Researcher: The target is an anti-anti-sigma factor from Nocardioidaceae, or possibly one domain of it.

Target sequence: MRTPAHVLLHDEAVVTLTEADVAEGTAELRWQLRDLVLSGVRRIVVDVAAIDRLPSTTLAALLSAHRACRARGGGVRIRNPNRATLDLLRHTGLHRVFAVEPAPAATDR

Starting antibody Fv: VH: EVKLEESGGGLVQPGGSMKLSCVASRFTIKFFFMNWVRQSPEKGLEWVAQIDPKDFDYATHYAESVKGRFTISRDDSKSSVYLQMNNLRAEDTGIYYCTGLSFENWGQGTLVTVSA VL: DIVMTQAAPSVPVTPGESVSISCRSSKSLRNEYGIEELYWFLQRPGQSPQLLIYRASNRASGVPDRFSGSGSGTAFTLRISRVEAEDVGVYYCMQKRSLPITFGAGTKLELK

In silico complex, binder last:
Amino acid sequence: MRTPAHVLLHDEAVVTLTEADVAEGTAELRWQLRDLVLSGVRRIVVDVAAIDRLPSTTLAALLSAHRACRARGGGVRIRNPNRATLDLLRHTGLHRVFAVEPAPAATDR
Amino acid sequence: EVKLEESGGGLVQPGGSMKLSCVASRFTIKFFFMNWVRQSPEKGLEWVAQIDPKDFDYATHYAESVKGRFTISRDDSKSSVYLQMNNLRAEDTGIYYCTGLSFENWGQGTLVTVSA
Amino acid sequence: DIVMTQAAPSVPVTPGESVSISCRSSKSLRNEYGIEELYWFLQRPGQSPQLLIYRASNRASGVPDRFSGSGSGTAFTLRISRVEAEDVGVYYCMQKRSLPITFGAGTKLELK
């Protein structure tokens, strides 16, 4: 069972990922994200504080949800990425797609 | 604003076939979940089918009453959703609407009459 | 399938009055995220359905604040304060909690 999301005011939800979520592959996450979008959520914050290495397949699932949310004026934001996740976002160019919270440190090697 | 326009309805014999179209203007439907809903005096509003966007593999879902007879499809390059209806029955008579993700936008509907 | 029941097929009203329209579901409409997947529509004569309330209590864009939704679980209410002539029509509830999506039979609001 994936970690429950919380719907906040103004059509926003927070999804907290666990290592178990990413270890199980992306099918359940994609279903959860689909359900959130269908329920009318337009902004999704994905908290990755507990994730050591975010798989690229997980990131692809987040991009699919992002596009569905963008169609309604919203999008996906990444919360609490570690250095490895920030590097992955940069190398894929997705740092220009997903907003990140908190803002990354000023300099990255 | 998204504007939806259904077309393709008309009179058809039982057992016949018909294809409905829904065109979105002023906006592309590429990332939208899309639905068909029909309305009749006997059954009121009845959800018929849903199709997911490409990012969700164009997955389709159908009401049990139409499963195997109806096929929902989309052509995102034409901002269009379709409903192929086969082996039509009298109970399929009604006004058919297309509508989007949260049911915020509805077209004007297209009338389908299945009568001998 | 989740059955949606609107017990009153019609409600007569005098302009300026307040009315409530009830909707019940055969199963809870609360999803695993705490969202009540209940929606209200108005269909005016000769028109397509118009979304009024999404997720039980949120007014859709452009809907006057005299419309409000409440309820949770299996029982929901649409309240219309200070009814106006343009509020005449049929009010439907809809659940999106599970497929198939299902609607109530409607409650017609009629002027006395």
């Amino acid at each position: 069972m994936r970690t429950p999301a919380h719907v906040l005011l103004h059509d926003e939800a927070v999804v907290t990922l666990t290592e178990a979520d990413v270890a199980e592959g992306t099918a359940e996450l994609r279903w959860q994200l689909r359900d959130l979008v269908l329920s009318g959520v337009r902004r999704i914050v994905v908290d990755v504080a507990a994730i050591d290495r975010l798989p690229s397949t997980t990131l692809a699932a987040l991009l699919s949800a992002h596009r569905a949310c963008r169609a309604r004026g919203g999008g996906v934001r990444i919360r609490n990425p570690n250095r490895a996740t920030l590097d992955l976002l940069r190398h894929t160019g997705l740092h220009r797609v997903f907003a990140v919270e908190p803002a990354p440190a000023a300099t990255d090697r | 604003e998204v504007k939806l326009e259904e077309s393709g309805g008309g009179l058809v014999q039982p057992g016949g076939s018909m294809k409905l179209s829904c065109v979105a203007s002023r906006f592309t439907i590429k990332f939208f979940f899309m639905n068909w809903v029909r309305q009749s005096p006997e059954k009121g509003l009845e959800w018929v089918a849903q199709i997911d966007p490409k990012d969700f593999d164009y997955a389709t879902h159908y009401a049990e009453s139409v499963k195997g007879r109806f096929t929902i499809s989309r052509d995102d390059s034409k901002s269009s959703v379709y409903l192929q209806m086969n082996n039509l029955r009298a109970e399929d008579t009604g006004i058919y609407y297309c509508t989007g993700l949260s049911f915020e936008n509805w077209g004007q509907g297209t009338l389908v009459t299945v009568s001998a | 399938d989740i059955v949606m029941t609107q017990a009153a097929p019609s409600v007569p009203v005098t302009p300026g009055e307040s009315v409530s329209i009830s909707c019940r579901s055969s199963k809870s409409l609360r999803n695993e995220y705490g969202i009540e997947e209940l929606y209200w529509f108005l269909q005016r004569p000769g028109q397509s359905p118009q979304l009024l309330i999404y997720r039980a209590s949120n007014r859709a864009s452009g809907v006057p604040d005299r419309f409000s939704g409440s309820g949770s679980g299996t029982a929901f209410t649409l309240r219309i304060s200070r009814v106006e002539a343009e509020d005449v029509g049929v009010y439907y509830c809809m659940q999106k909690r599970s497929l198939p999506i299902t609607f109530g039979a409607g409650t017609k609001l009629e002027l006395k």

Modeller: All the structures and binding effects here come from computation, not from measurement.

Researcher: Take H:D52->E + L:R55->M, with each chain numbered sequentially, H: for heavy, L: for light and no prefix for the target. H:D52 forms a salt bridge with R34, while L:R55 pairs with D11 and hydrogen bonds to the G40 backbone. What happens?

Modeller: The mutant is expected to reduce affinity, so the starting design remains the parent. It has no reliable placement on the target. Methionine cannot replace arginine's polar bonds, and glutamate may overreach R34, but their effects cannot be separated.

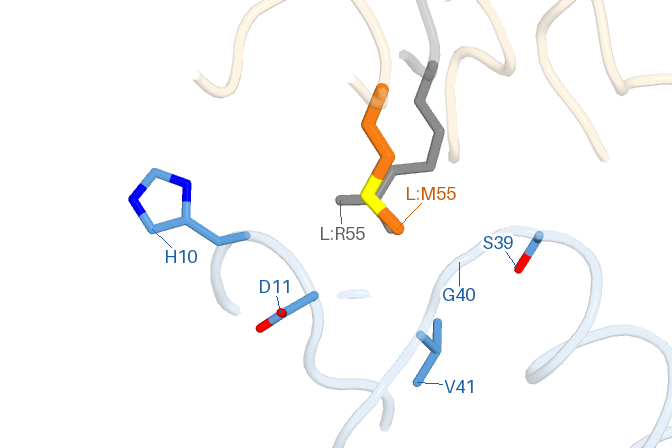
L:R55->M near D11, S39 and G40, with the old side chain gray, the new one orange and target residues blue. Each close-up shows one of several predicted models, with close polar atoms joined by dashes; the text goes by what most predictions agree on, which may be fewer bonds.

Researcher: What about H:F31->E + L:Y33->R? H:F31 rests against R67, and L:Y33 against A5, Q32 and L36.

Modeller: That is computed to be strongly unfavorable, and the binding mode becomes uncertain. Both rings give way to charged side chains, which probably sacrifices useful packing.

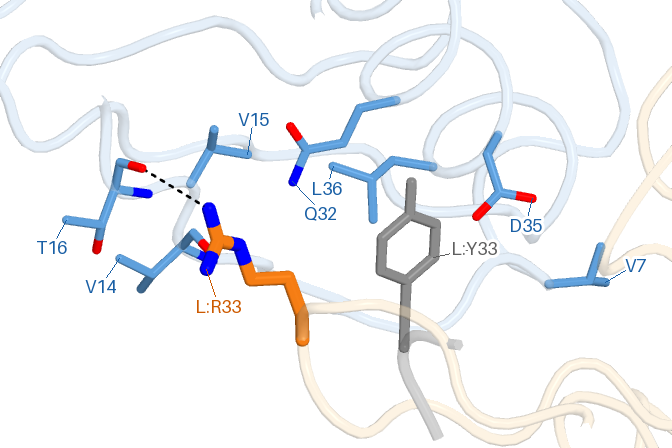
L:Y33->R with target residues V7, Q32, D35 and L36.

Researcher: And uncharged replacements for those same rings, H:F31->Q + L:Y33->L?

Modeller: Again a large loss of affinity is expected, with no dependable model of the complex. Added charge is therefore unlikely to be the whole story. At least one position may need a broad, flat side chain.

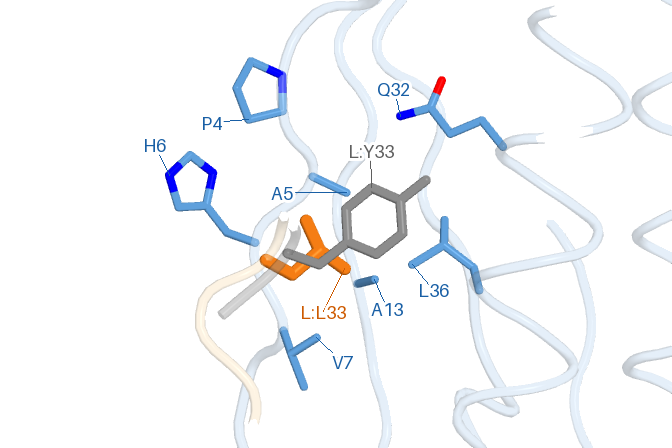
L:Y33->L laid onto the parent's pose, near A5, Q32 and L36.

Researcher: Consider H:T28->D + L:Y33->F + L:L99->V. Only L:Y33, in CDR-L1, has steady target contacts, with A5, Q32 and L36.

Modeller: This is expected to enhance affinity, and it becomes the parent. L:F33 keeps the same neighbors, while H:D28 and L:V99 make no lasting contact. A ring without a hydroxyl may suit this partly nonpolar patch, though no single mutation can take the credit.

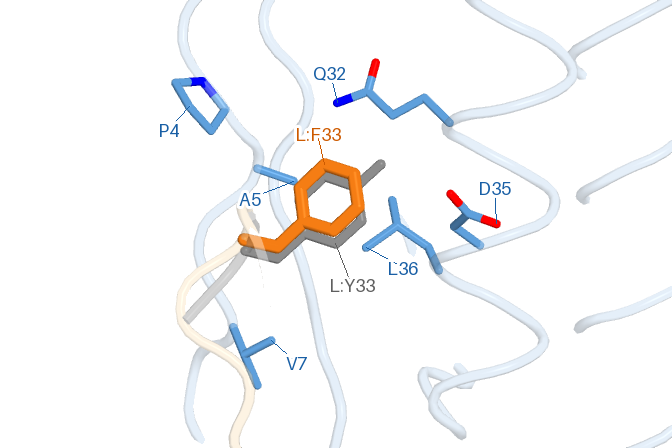
L:Y33->F beside A5, Q32 and L36.

Researcher: How does L:R55->T fare alone? This CDR-L2 arginine lies against D11, forms a salt bridge with it and bonds to the G40 backbone.

Modeller: It is computed to be unfavorable and is dropped. Threonine merely touches S39, and H:L101 also loses contact with L38 and R72. The short, neutral side chain presumably cannot reach arginine's polar partners.

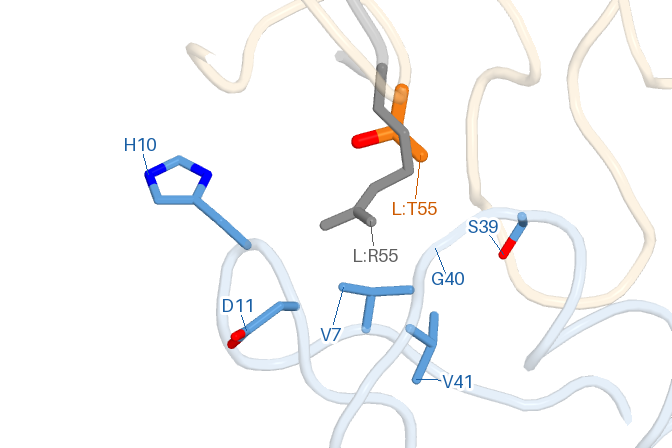
L:R55->T among D11, S39 and G40.

Researcher: In CDR-L1, L:R30 has no steady partner, and L:E32 sits near the similarly charged D35. What does L:R30->L + L:E32->S do?

Modeller: The pair is computed to be favorable and is carried forward. L:S32 just grazes T3 and A5, and L:L30 makes no steady contact. Relief of repulsion from D35 is a plausible reason, although the serine is not tested alone.

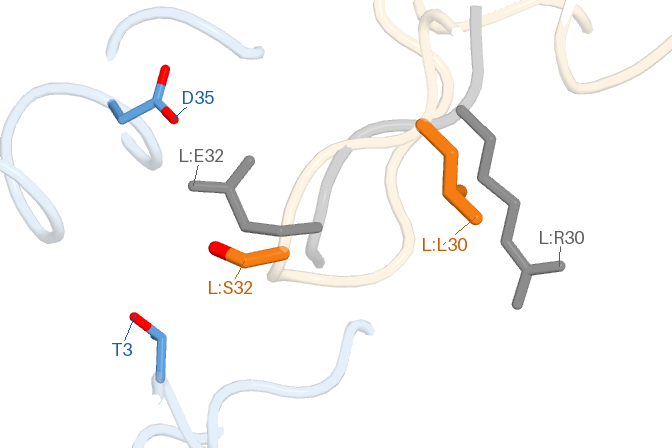
L:E32->S and L:R30->L, shown with T3 and D35.

Researcher: Next is H:F56->G + H:S102->Y + H:E104->Q. H:F56 lies against R34 and S64. In CDR-H3, H:S102 hydrogen bonds to R72, and H:E104 forms a salt bridge with it.

Modeller: These are expected to reduce affinity sharply, and the predicted placement is unreliable. Losing a ring, crowding a small polar site and neutralizing a partner of R72 could each contribute.

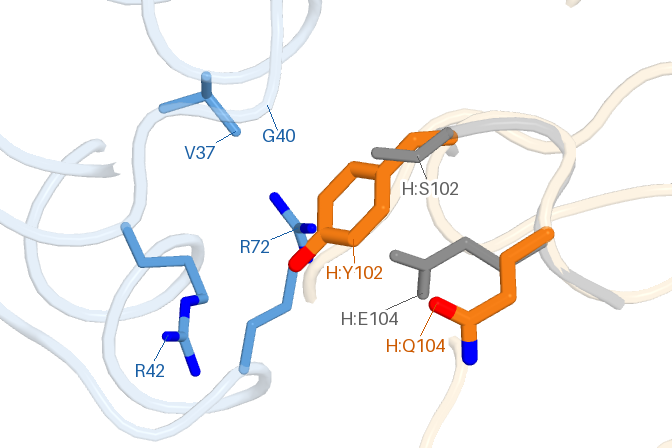
H:S102->Y and H:E104->Q laid onto the parent's pose, near V37, G40 and R72.

Researcher: H:Q50 in CDR-H2 hydrogen bonds to R34. What about H:Q50->V?

Modeller: This one mutation is computed to be highly unfavorable, leaving no trustworthy pose. Valine is shorter and has no side-chain oxygen to accept a bond from arginine. I infer that R34 needs a polar partner here.

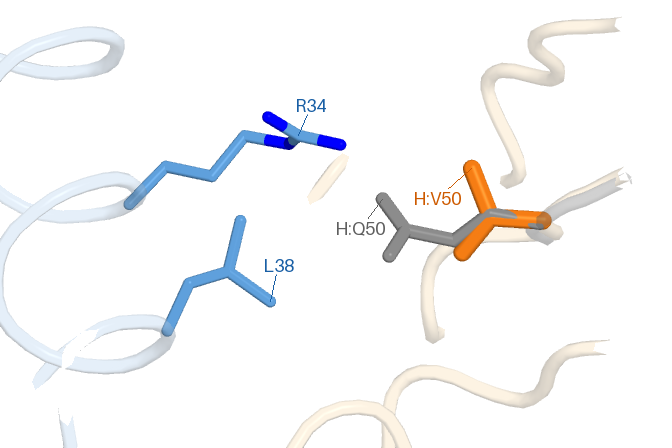
H:Q50->V laid onto the parent's pose, beside R34 and L38.

Researcher: Suppose we take H:F31->D + H:F33->H + H:F56->Y. H:F31 contacts R67, H:F33 meets R34 and L38, and H:F56 meets R34 and S64.

Modeller: That is expected to reduce affinity greatly, and the parent stays. The complex is too uncertain to assign new contacts. Every replacement is more polar than phenylalanine, which may weaken packing against the target's helices.

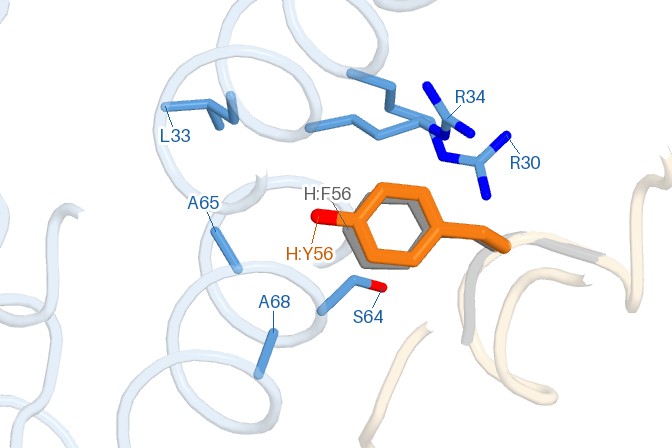
H:F56->Y with L33, R34, S64 and A68.

Researcher: H:L101 in CDR-H3 nestles against V37, L38 and R72. What is the effect of H:L101->E?

Modeller: It is expected to enhance affinity greatly, giving a new parent. H:E101 forms a salt bridge with R72, H:E104 gives up its own, and the pose shifts. The H:F31 backbone now bonds to R72, while H:D52 and H:D55 settle against R34 and R67. Contacts of H:F56 with S64 and L:F33 with Q32 are lost. Position 101 seems a better place from which to pair with R72, and the rearrangement may add to the gain.

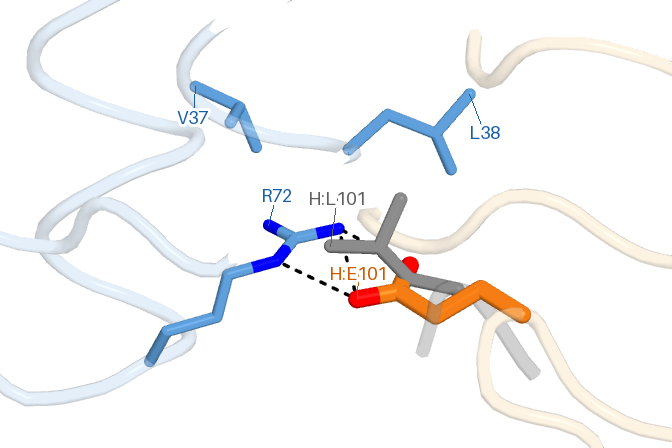
H:L101->E beside V37, L38 and R72.

Researcher: In this pose H:F31, in CDR-H1, leans on A71, and its backbone bonds to R72. How about H:F31->L?

Modeller: The computed effect is unfavorable, so phenylalanine stays. Leucine keeps both interactions, and L:E37 gains contact with S39, so the contacts do not explain the loss. A flat ring may simply cover this surface better.

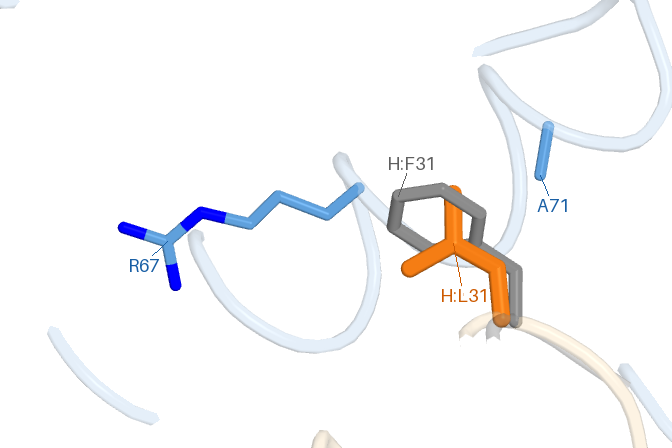
H:F31->L near R67 and A71.

Researcher: What about H:D52->N + L:F33->Y? H:D52 lies against R34 in a salt bridge, and L:F33 now touches D35, L36 and S39.

Modeller: Together they are expected to reduce affinity. H:N52 only brushes R34, and framework residue H:H61 loses its bond to R34 and its contact with W31. L:Y33 adds contact with V7 and a hydrogen bond to D35, which apparently cannot offset the weakened hold on R34.

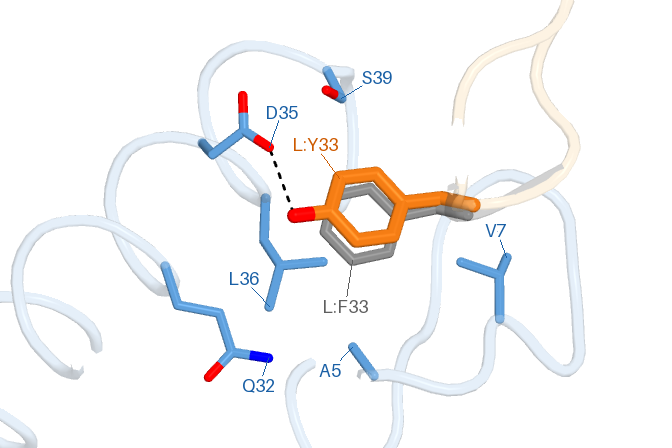
L:F33->Y among V7, D35, L36 and S39.

Researcher: L:Y54 is a framework residue without a steady target contact. What does L:Y54->S do?

Modeller: It is computed to be about neutral and is not adopted. Serine makes no steady contact either, so the ring seems to contribute little to this interface.

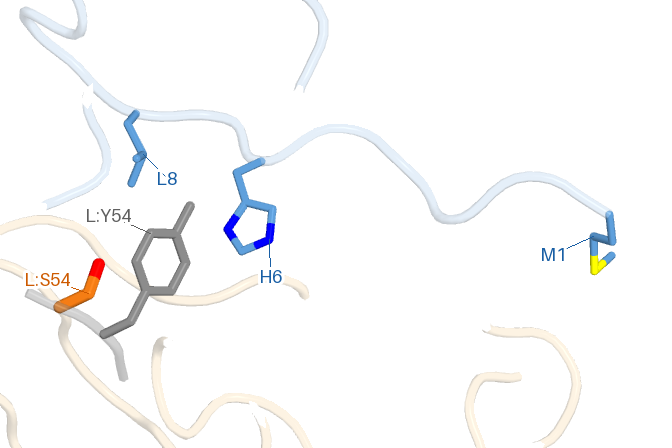
L:Y54->S with M1, H6 and L8.

Researcher: Take H:F33->H + L:F33->Y. The heavy-chain ring contacts R34 and L38, and the light-chain ring D35, L36 and S39.

Modeller: This mutant is computed to be unfavorable. H:H33 keeps L38 but loses R34, and L:Y33 trades S39 for Q32. Elsewhere, H:H61 settles against R34 and L:E37 against S39. The smaller, more polar histidine may cover R34 poorly, but tyrosine could share the blame, since both mutants that restore it fall behind.

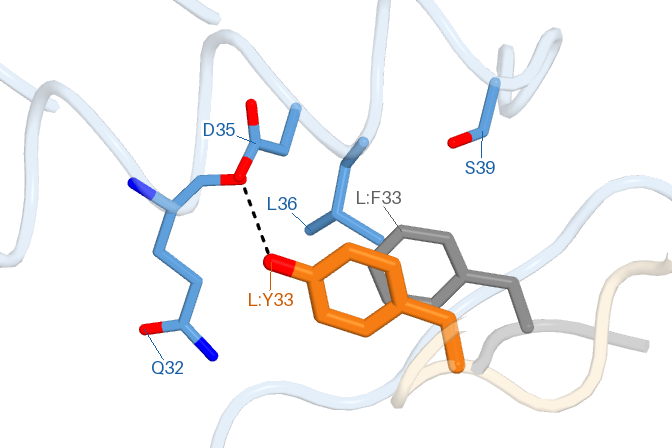
L:F33->Y beside Q32, D35, L36 and S39.

Researcher: And L:S61->N, at a CDR-L2 position with no consistent target partner?

Modeller: Affinity is expected to stay about the same, and the parent is retained. Asparagine finds no partner either, as suits a peripheral site. L:F33 gains contact with Q32 and L:I35 with V7, without evident benefit.

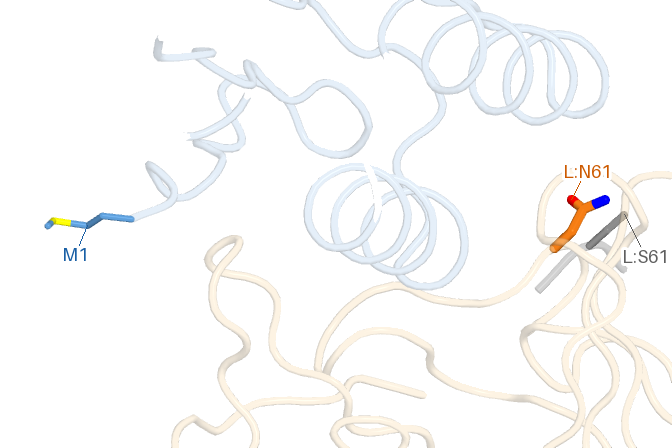
L:S61->N with target residue M1.

Researcher: Consider H:F31->A + H:D52->W. H:F31 touches A71 and bonds to R72 through its backbone, while H:D52 pairs with R34.

Modeller: That is computed to be very unfavorable. Alanine keeps the backbone bond but loses A71, and tryptophan touches R34 without a salt bridge. H:Q50 also loses its bond to R34, and H:F56 parts from L33 and V37. Bulk at position 52 probably disturbs the group surrounding R34, though the missing ring at 31 may matter too.

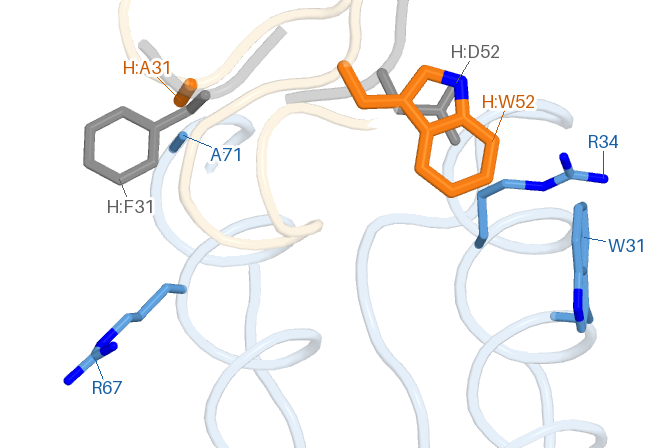
H:F31->A and H:D52->W with W31, R34, R67 and A71.

Researcher: What about H:F31->Y alone, at that same contact with A71 and R72?

Modeller: It is computed to make little difference, so the parent stands. Tyrosine preserves the A71 contact and the backbone bond. Since leucine falls short here, the aromatic ring appears to be what counts, with the hydroxyl simply tolerated.

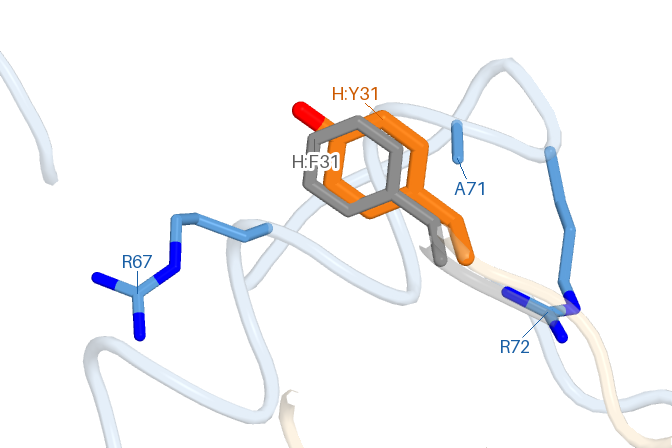
H:F31->Y near R67, A71 and R72.

Researcher: How does H:D52->Y + L:R55->K fare? H:D52 has its salt bridge with R34, and L:R55 now hydrogen bonds to the S39 backbone.

Modeller: It is expected to reduce affinity substantially. Tyrosine lies against R34 without pairing its charge, and lysine only skims S39 and G40. The H:Q50 bond to R34 disappears, as do the contacts of H:F56 with L33 and H:H61 with W31. This resembles the tryptophan mutant, again suggesting that a large ring disrupts the site. Lysine may also lack the bonding geometry of arginine.

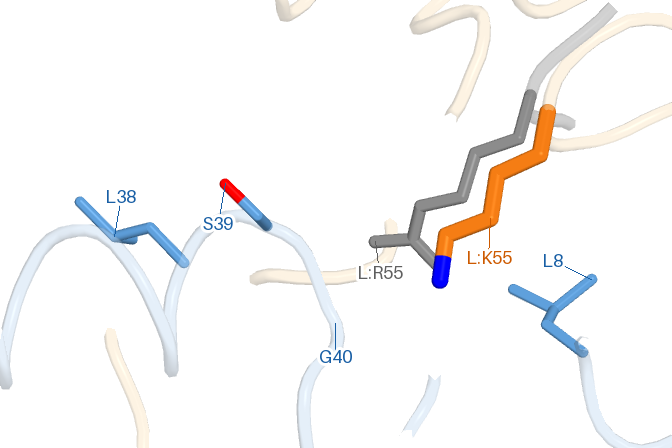
L:R55->K near L38, S39 and G40.

Researcher: Which design comes out best overall?

Modeller: The one carrying H:T28->D + H:L101->E + L:R30->L + L:E32->S + L:Y33->F + L:L99->V. Its interface is confidently modelled, and its affinity is expected to be greatly enhanced over the start.

Final Fv: VH: EVKLEESGGGLVQPGGSMKLSCVASRFDIKFFFMNWVRQSPEKGLEWVAQIDPKDFDYATHYAESVKGRFTISRDDSKSSVYLQMNNLRAEDTGIYYCTGESFENWGQGTLVTVSA VL: DIVMTQAAPSVPVTPGESVSISCRSSKSLLNSFGIEELYWFLQRPGQSPQLLIYRASNRASGVPDRFSGSGSGTAFTLRISRVEAEDVGVYYCMQKRSVPITFGAGTKLELK

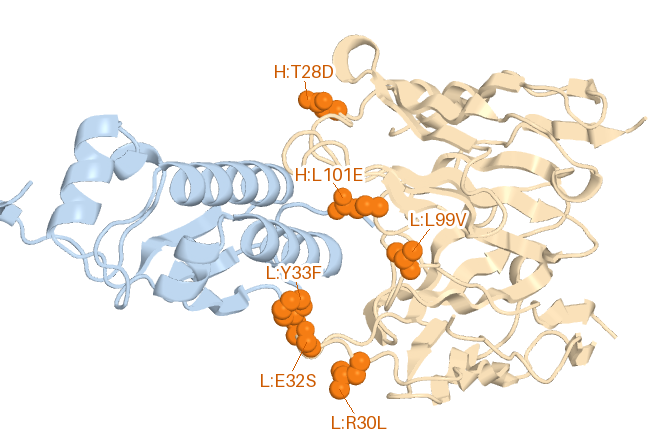
The whole final complex, with the target pale blue, the binder pale orange and side chains that differ from the start as orange spheres.

Researcher: What does this target want from a binder?

Modeller: The predictions favor well-placed polar partners for the arginines on its helices. R34 takes a short acid at H:D52 and hydrogen bonds from H:Q50 and H:H61. R72 favors glutamate at H:101 and also bonds to the H:F31 backbone, while H:D55 pairs with R67.

Around these, the predictions favor aromatic rings: phenylalanine or tyrosine at H:31 against A71, H:F32 by A71 and R72, H:F33 over R34 and L38, H:F56 against L33, R34, V37 and A68, and L:F33 along D35, L36 and S39. At the end of the R34 helix, L:R55 and L:K96 bond to the backbones of S39 and L38, and L:N31 also bonds to S39.

They argue against valine at H:50, leucine at H:31 and giving up arginine at L:55. From combined mutations, and so less certainly, they also disfavor replacing H:D52, especially with a large ring, making the heavy-chain rings at 33 and 56 more polar, and keeping an acid at L:32 beside D35.